The binder covers a mostly helical surface of H-NS/StpA-binding protein 2 from Edwardsiella, where acidic and basic side chains lie among aromatic and aliphatic ones, and it extends to the target's C-terminal valines. Every structure and binding outcome here is computed, and none comes from measurement.

Target sequence: MSTIEFLHKFRKVNNSESLEKLFDHLNYSLHDEKEIINMYRAADHRRAELVSGGQLFDLGCVPKEIWHYVV

Starting nanobody (VHH): QVQLVESGGGLVQAGGSLRLSCAASERTFRFPGMGWFRQAPGKEREFVAAIGWDGDITDYADSVKGRFTISRDNNKNTISLQMNSLKPEDTAVYYCAASKFTLVLRGEGSYDHWGQGTQVTVSS

This is the structural model for those sequences.
């Protein structure tokens, strides 16, 4: 499963609590190293979208200042 | 109940070296991002170094860059901090921290699991 495929999965939920539950499940259940890093990248991206009021961004296009609010 | 446990602290003369280690209490619990912070008496806790899941992504505070090296072993679920050319100003309690972000992050608010700390004392 690629980063964009994980992002689509994360986009099916629309609040941080549901996102983190899905993240925790995947973090427990995935074993393939490439899938794990792809999932982590998608989770970071979705967290940035949620702190931006749910605005969707293409991969690699999250504005730099948005990461300030995630962190 | 995953805990982070630091080790390797102690007393060392200025110019010396120490290697800190941090292990999670459960080997199967994965943290995307991990890092080191430190706190000297009477001061705020400050960022030292961070590392992502893919160990190629690292960040360092300016005060330690070139002297300290963070590394991780995902098979052992551990991180280490190699501290060289130690100065009295490096004296602090060093904390291991973990986050859900694989982006390397300087803000302590991004870290949701913390160790108890290990004392490092650098004498002149």
């Amino acid at each position: 499963m690629s980063t964009i495929e994980f992002l689509h999965k994360f986009r099916k939920v629309n609040n941080s609590e549901s996102l983190e539950k899905l993240f925790d499940h995947l973090n427990y259940s995935l074993h393939d190293e490439k899938e794990i890093i792809n999932m982590y990248r998608a989770a970071d991206h979705r967290r940035a979208e949620l702190v931006s009021g749910g605005q969707l961004f293409d991969l690699g296009c999250v504005p730099k200042e948005i990461w300030h609010y995630v962190v | 109940q995953v805990q982070l446990v630091e080790s390797g602290g102690g007393l060392v003369q200025a110019g010396g070296s120490l290697r800190l280690s941090c292990a999670a209490s459960e080997r199967t619990f994965r943290f995307p991002g991990m890092g080191w912070f430190r706190q000297a008496p009477g001061k705020e806790r400050e960022f030292v170094a961070a590392i992502g899941w893919d160990g190629d992504i690292t960040d360092y505070a300016d005060s330690v860059k070139g002297r300290f090296t963070i590394s991780r072993d995902n098979n052992k679920n551990t991180i280490s901090l190699q501290m060289n050319s130690l100065k009295p100003e490096d004296t602090a309690v060093y904390y291991c921290a973990a986050s859900k972000f694989t982006l390397v992050l300087r803000g302590e608010g991004s870290y949701d699991h913390w160790g108890q700390g290990t004392q490092v004392t650098v004498s002149s």

Numbering runs sequentially along each chain and follows no antibody scheme. Each design is made from the parent sequence, meaning the best one so far.

The first design makes the substitution P32R in CDR1. The starting nanobody has no reliable placement on the target, so its proline has no contacts to assign. For P32R, the predicted binding verdict is favorable, and it becomes the parent sequence. R32 only grazes target F23, N27 and Y40, which hardly explains the gain, although an effect on loop shape is possible.

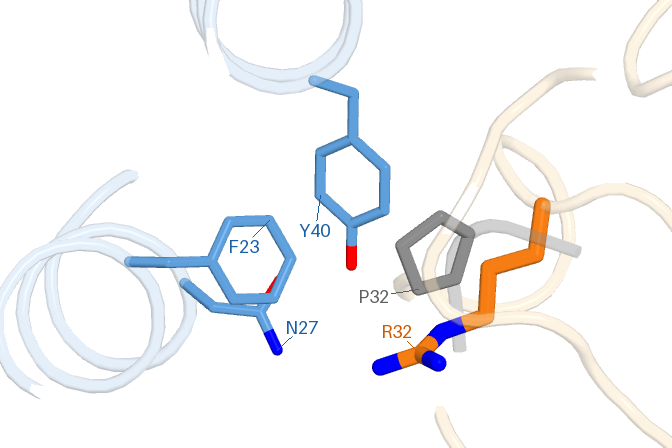
P32R beside target F23, N27 and Y40, with the old side chain gray, the new one orange and target residues blue. In every panel, a dashed line is a polar contact in that particular model; only those that persist from model to model count as bonds in the text.

R32K replaces that arginine, in light contact with target F23, N27 and Y40, with lysine. Calculations indicate that it strongly disfavors complex formation. No dependable pose remains, suggesting that positive charge alone is insufficient here.

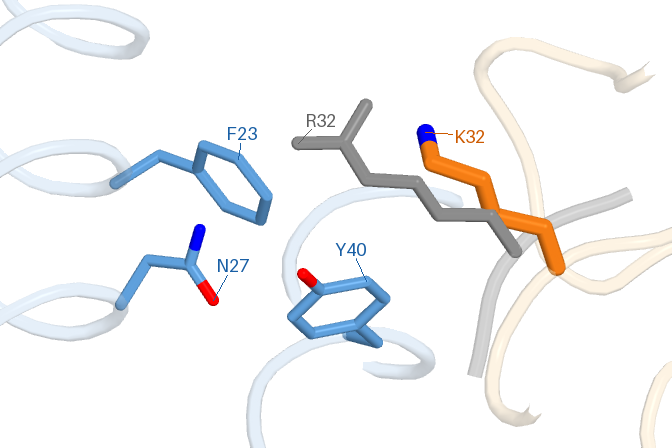
R32K with target F23, N27 and Y40.

F101D/L105A/S110R alters CDR3, where F101 rests on target D44, R47 and V70, L105 brushes target W67, and S110 lies against target V71. The design is likely a poorer binder than the parent sequence, and its placement is uncertain. An aspartate near target D44 could be repelled, but no substitution can be singled out.

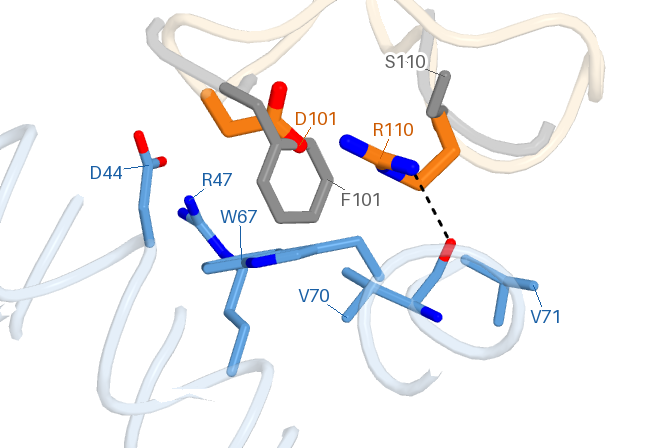
F101D and S110R with target D44, R47, W67, V70 and V71.

R32W puts an indole where the binder's arginine skims target F23, N27 and Y40. Against the parent sequence, its predicted hold is far looser, with no settled pose. Since proline, lysine and tryptophan all fall short, the position may need arginine's combination of reach and hydrogen-bond donors.

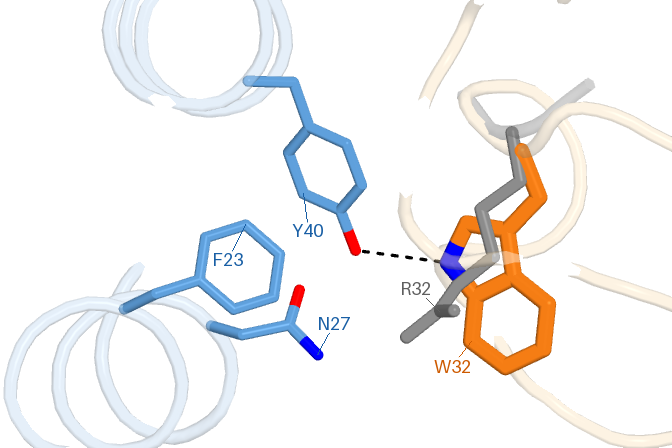
R32W with target F23, N27 and Y40.

K100R changes a CDR3 lysine that forms a salt bridge with target E20, leans on target R47 and hydrogen-bonds to it through the backbone. The computed verdict is strongly favorable, and K100R joins the parent sequence. R100 bridges both E20 and D24 of the target, lies against F23 and keeps the backbone bond. Its broad guanidinium group can span both carboxylates, which probably outweighs the like charge of nearby R47.

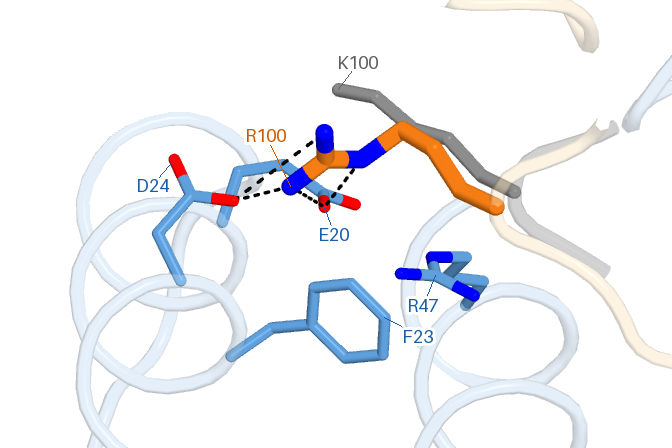
K100R with target E20, F23, D24 and R47.

F31K replaces a CDR1 ring nestled against target E33, I36, I37 and Y40. Calculations show complex formation to be heavily disfavored, and they yield no trustworthy pose. Although lysine could pair with E33, the isoleucines and tyrosine probably call for a nonpolar partner.

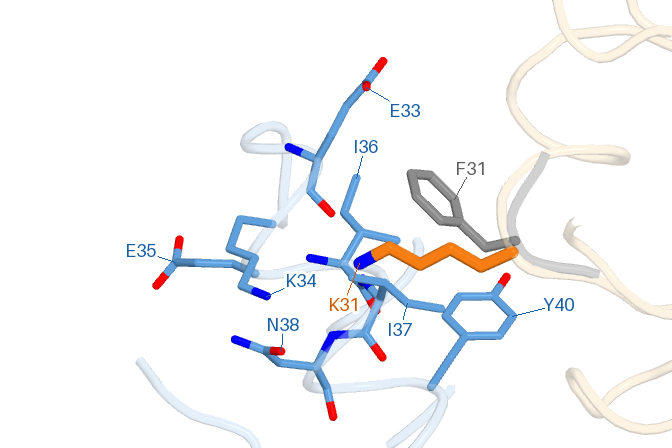
F31K laid onto the earlier design's pose, near target E33, I36, I37 and Y40.

S110N changes a CDR3 serine that now only just reaches target V71. It likely binds on par with the parent sequence and is not carried forward. N110 rests on V71 and hydrogen-bonds to its backbone, while binder T28, R100 and L105 gain packing against target Y40, E20 and V70, respectively. The cost of stripping water from the amide may offset these added contacts.

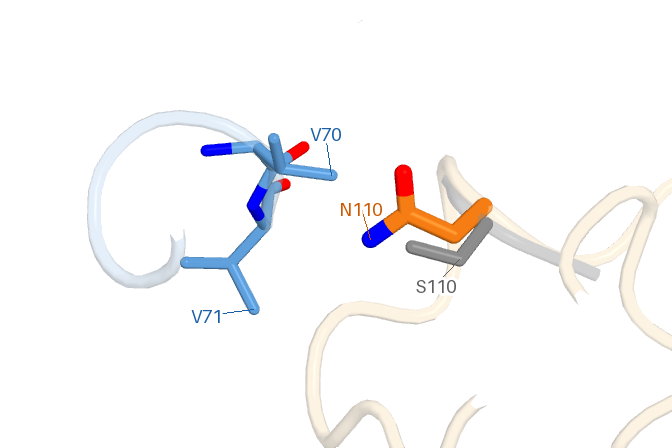
S110N with target V70 and V71.

R100Y exchanges the arginine that pairs with target E20 and D24 and contacts F23 and R47. The modelled grip is much weaker than that of the parent sequence, and the binder has no clear placement. An aromatic ring might suit F23, but apparently cannot replace the salt bridges.

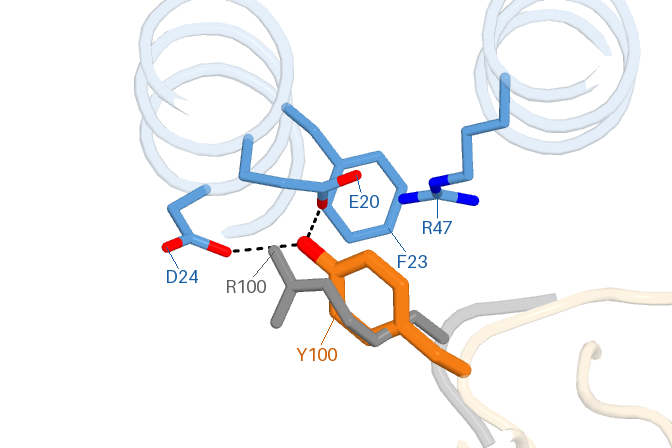
R100Y with target E20, F23, D24 and R47.

R100P places proline at the same site, where arginine spans target E20 and D24. The predicted verdict is strongly unfavorable. P100 still contacts target F23 and R47 and is modelled with a backbone hydrogen bond to R47, so the missing salt bridges are the likeliest cause.

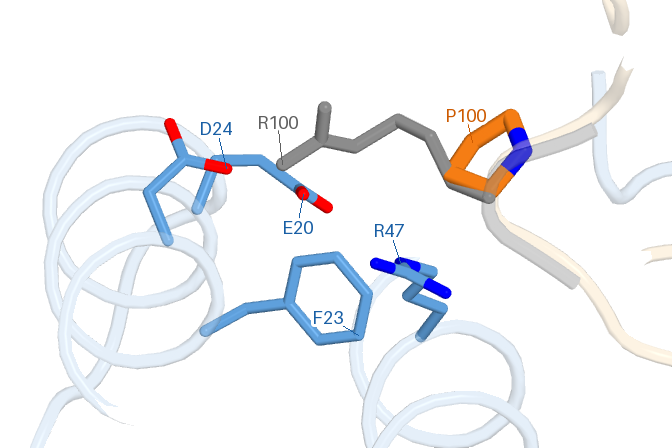
R100P with target E20, F23, D24 and R47.

R100I swaps the arginine beside target E20, F23, D24 and R47 for a branched hydrocarbon. By calculation, it sharply disfavors the complex. No reliable pose emerges, consistent with the acidic pair needing a positive partner.

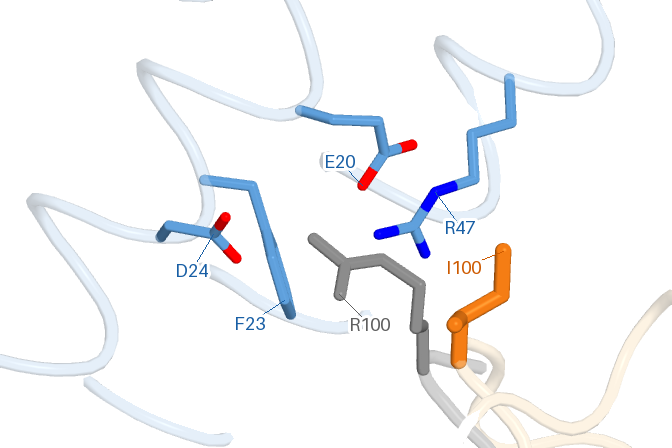
R100I with target E20, F23, D24 and R47.

F101M/L103I/S110L changes CDR3 where F101 meets target D44, R47 and V70, L103 meets target D44 and W67, and S110 grazes target V71. The design is likely a better binder, and all three substitutions enter the parent sequence. M101 keeps the phenylalanine's partners and adds W67, I103 retains only W67, and L110 sits against R47 and V71. Binder R100 also gains packing against target E20 and a hydrogen bond to its backbone. A closer nonpolar fit around the target's C-terminus is plausible, though the credit belongs to the set.

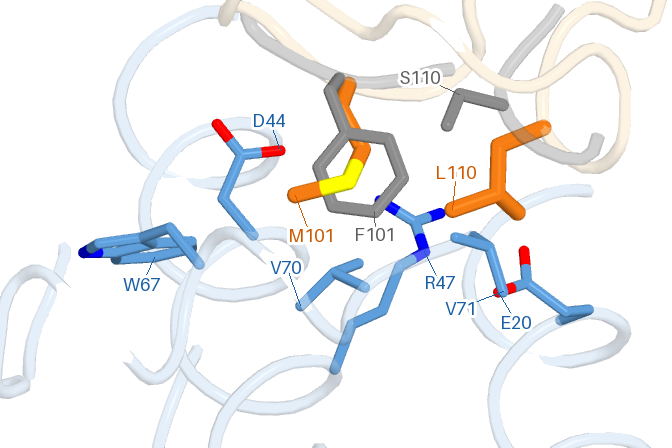
F101M and S110L with target E20, D44, R47, W67, V70 and V71.

R30F/F31W/M101V touches both CDR1 and CDR3. R30 forms a salt bridge with target E33, F31 covers target E33, I36, I37 and Y40, and M101 contacts target D44, R47, W67 and V70. Relative to the parent sequence, the expected hold is far looser, and the pose is unresolved. A lost charge pair, crowding at 31 or shorter reach at 101 could each contribute.

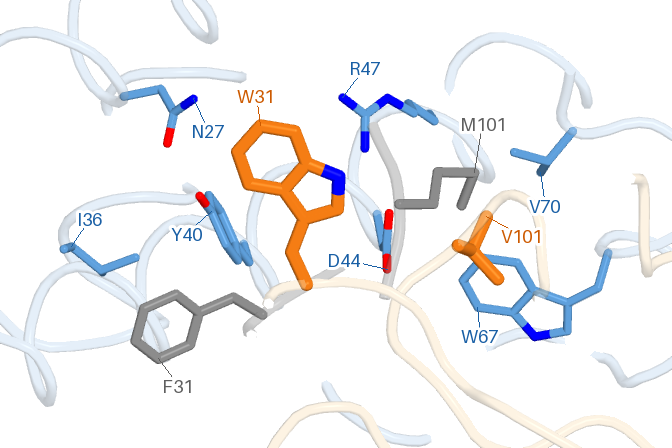
F31W and M101V with target N27, I36, Y40, D44, R47, W67 and V70.

D112S changes a CDR3 aspartate that has no persistent contact with the target. The computed verdict is unfavorable. S112 makes no lasting contact either, but binder R100 loses its hydrogen bond to the backbone of target E20. The aspartate may help indirectly by supporting the loop's conformation.

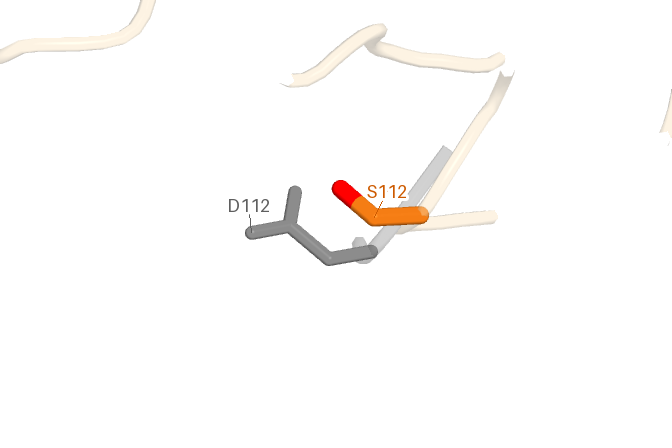
D112S, with no target residue close enough to be drawn.

R100S shortens the side chain that bridges target E20 and D24 and lies against E20 and F23. Calculations indicate that this greatly disfavors association. S100 touches F23 and hydrogen-bonds to target R47, but the salt bridges disappear, as does the packing of binder R32 against target Y40. A small polar group seems to lack the necessary reach and charge.

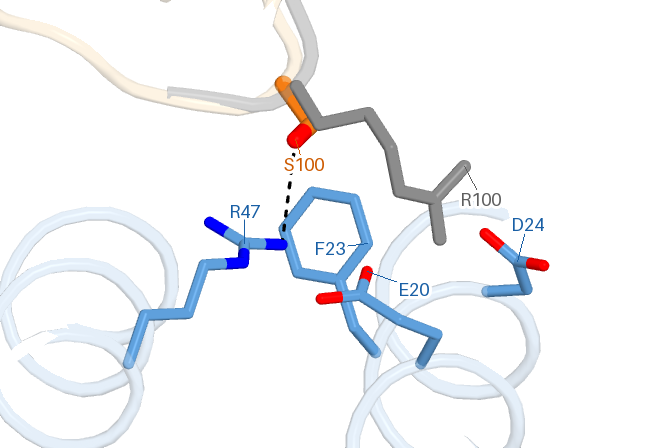
R100S with target E20, F23, D24 and R47.

T102D replaces a CDR3 threonine that rests on target Y40 and D44 and hydrogen-bonds to D44 through both backbone and side chain. It is likely a much poorer binder than the parent sequence. D102 contacts target I37 and Y40 and keeps the backbone bond, but trades the hydroxyl's bond for a negative charge beside D44. Repulsion probably shifts the loop, since binder R100 also loses its backbone bond to target R47.

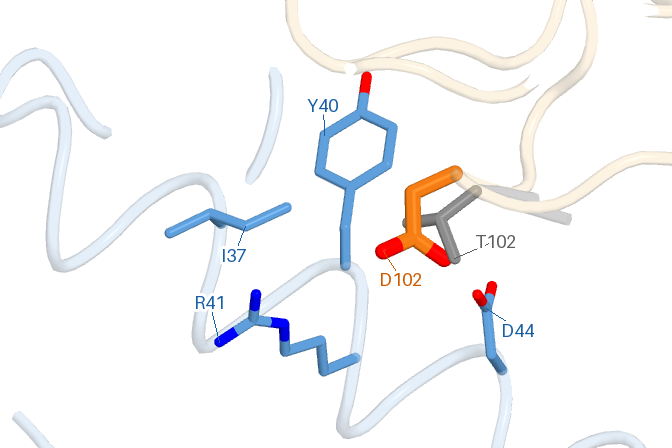
T102D with target I37, Y40, R41 and D44.

R27K/W53Q/R100A alters every CDR. R27 hydrogen-bonds to the backbone of target N27, Y28 and L30, W53 lies on target I37, and R100 engages target E20, F23, D24 and R47. Its predicted hold is far weaker than that of the parent sequence, with no credible placement. Losing R100 could suffice, given the single substitutions there, so the effects of R27K and W53Q remain unknown.

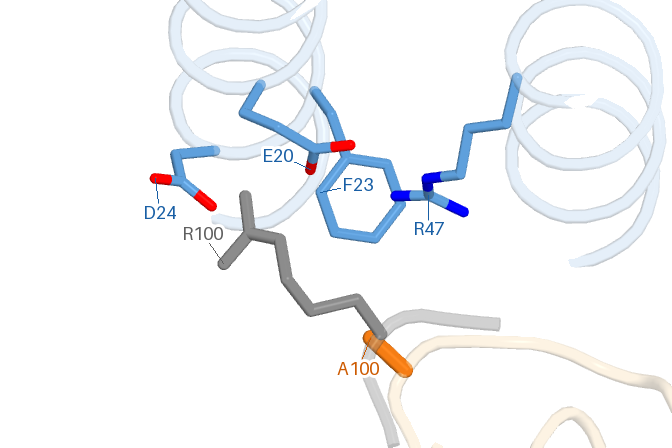
R100A with target E20, F23, D24 and R47.

The best design overall is P32R/K100R/F101M/L103I/S110L. It is predicted to bind far better than the starting nanobody, and its interface is modelled with confidence.

Final sequence: QVQLVESGGGLVQAGGSLRLSCAASERTFRFRGMGWFRQAPGKEREFVAAIGWDGDITDYADSVKGRFTISRDNNKNTISLQMNSLKPEDTAVYYCAASRMTIVLRGEGLYDHWGQGTQVTVSS

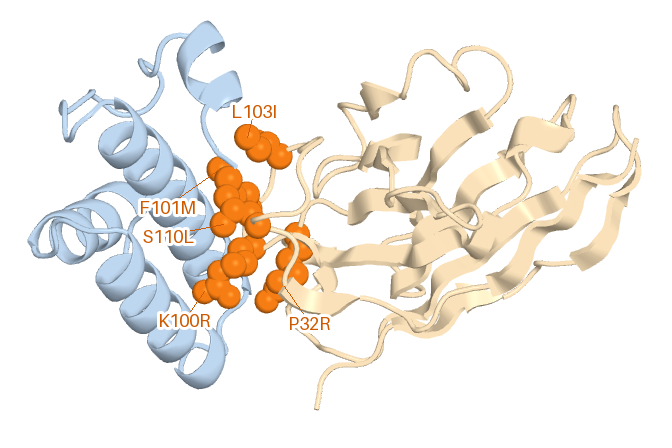
The whole final complex, with the target pale blue, the binder pale orange and side chains that differ from the start as orange spheres.

For this target, the predictions most clearly favor arginine at binder position 100, spanning target E20 and D24. They also favor threonine at 102 to hydrogen-bond with target D44, phenylalanine at 31 against target I36, I37 and Y40, and arginine at 32, which in the final model lies on Y40 and hydrogen-bonds to it. Binder M101, I103 and L110 are favored as a nonpolar set around target R47, W67, V70 and V71. Binder R27, R30 and W53 add contacts but are never tested alone, while D112 appears worth keeping despite having no steady contact.

The predictions argue against uncharged residues at binder position 100, lysine in place of arginine at 32 or 100, proline or tryptophan at 32, lysine on the nonpolar patch facing 31, and a carboxylate next to target D44.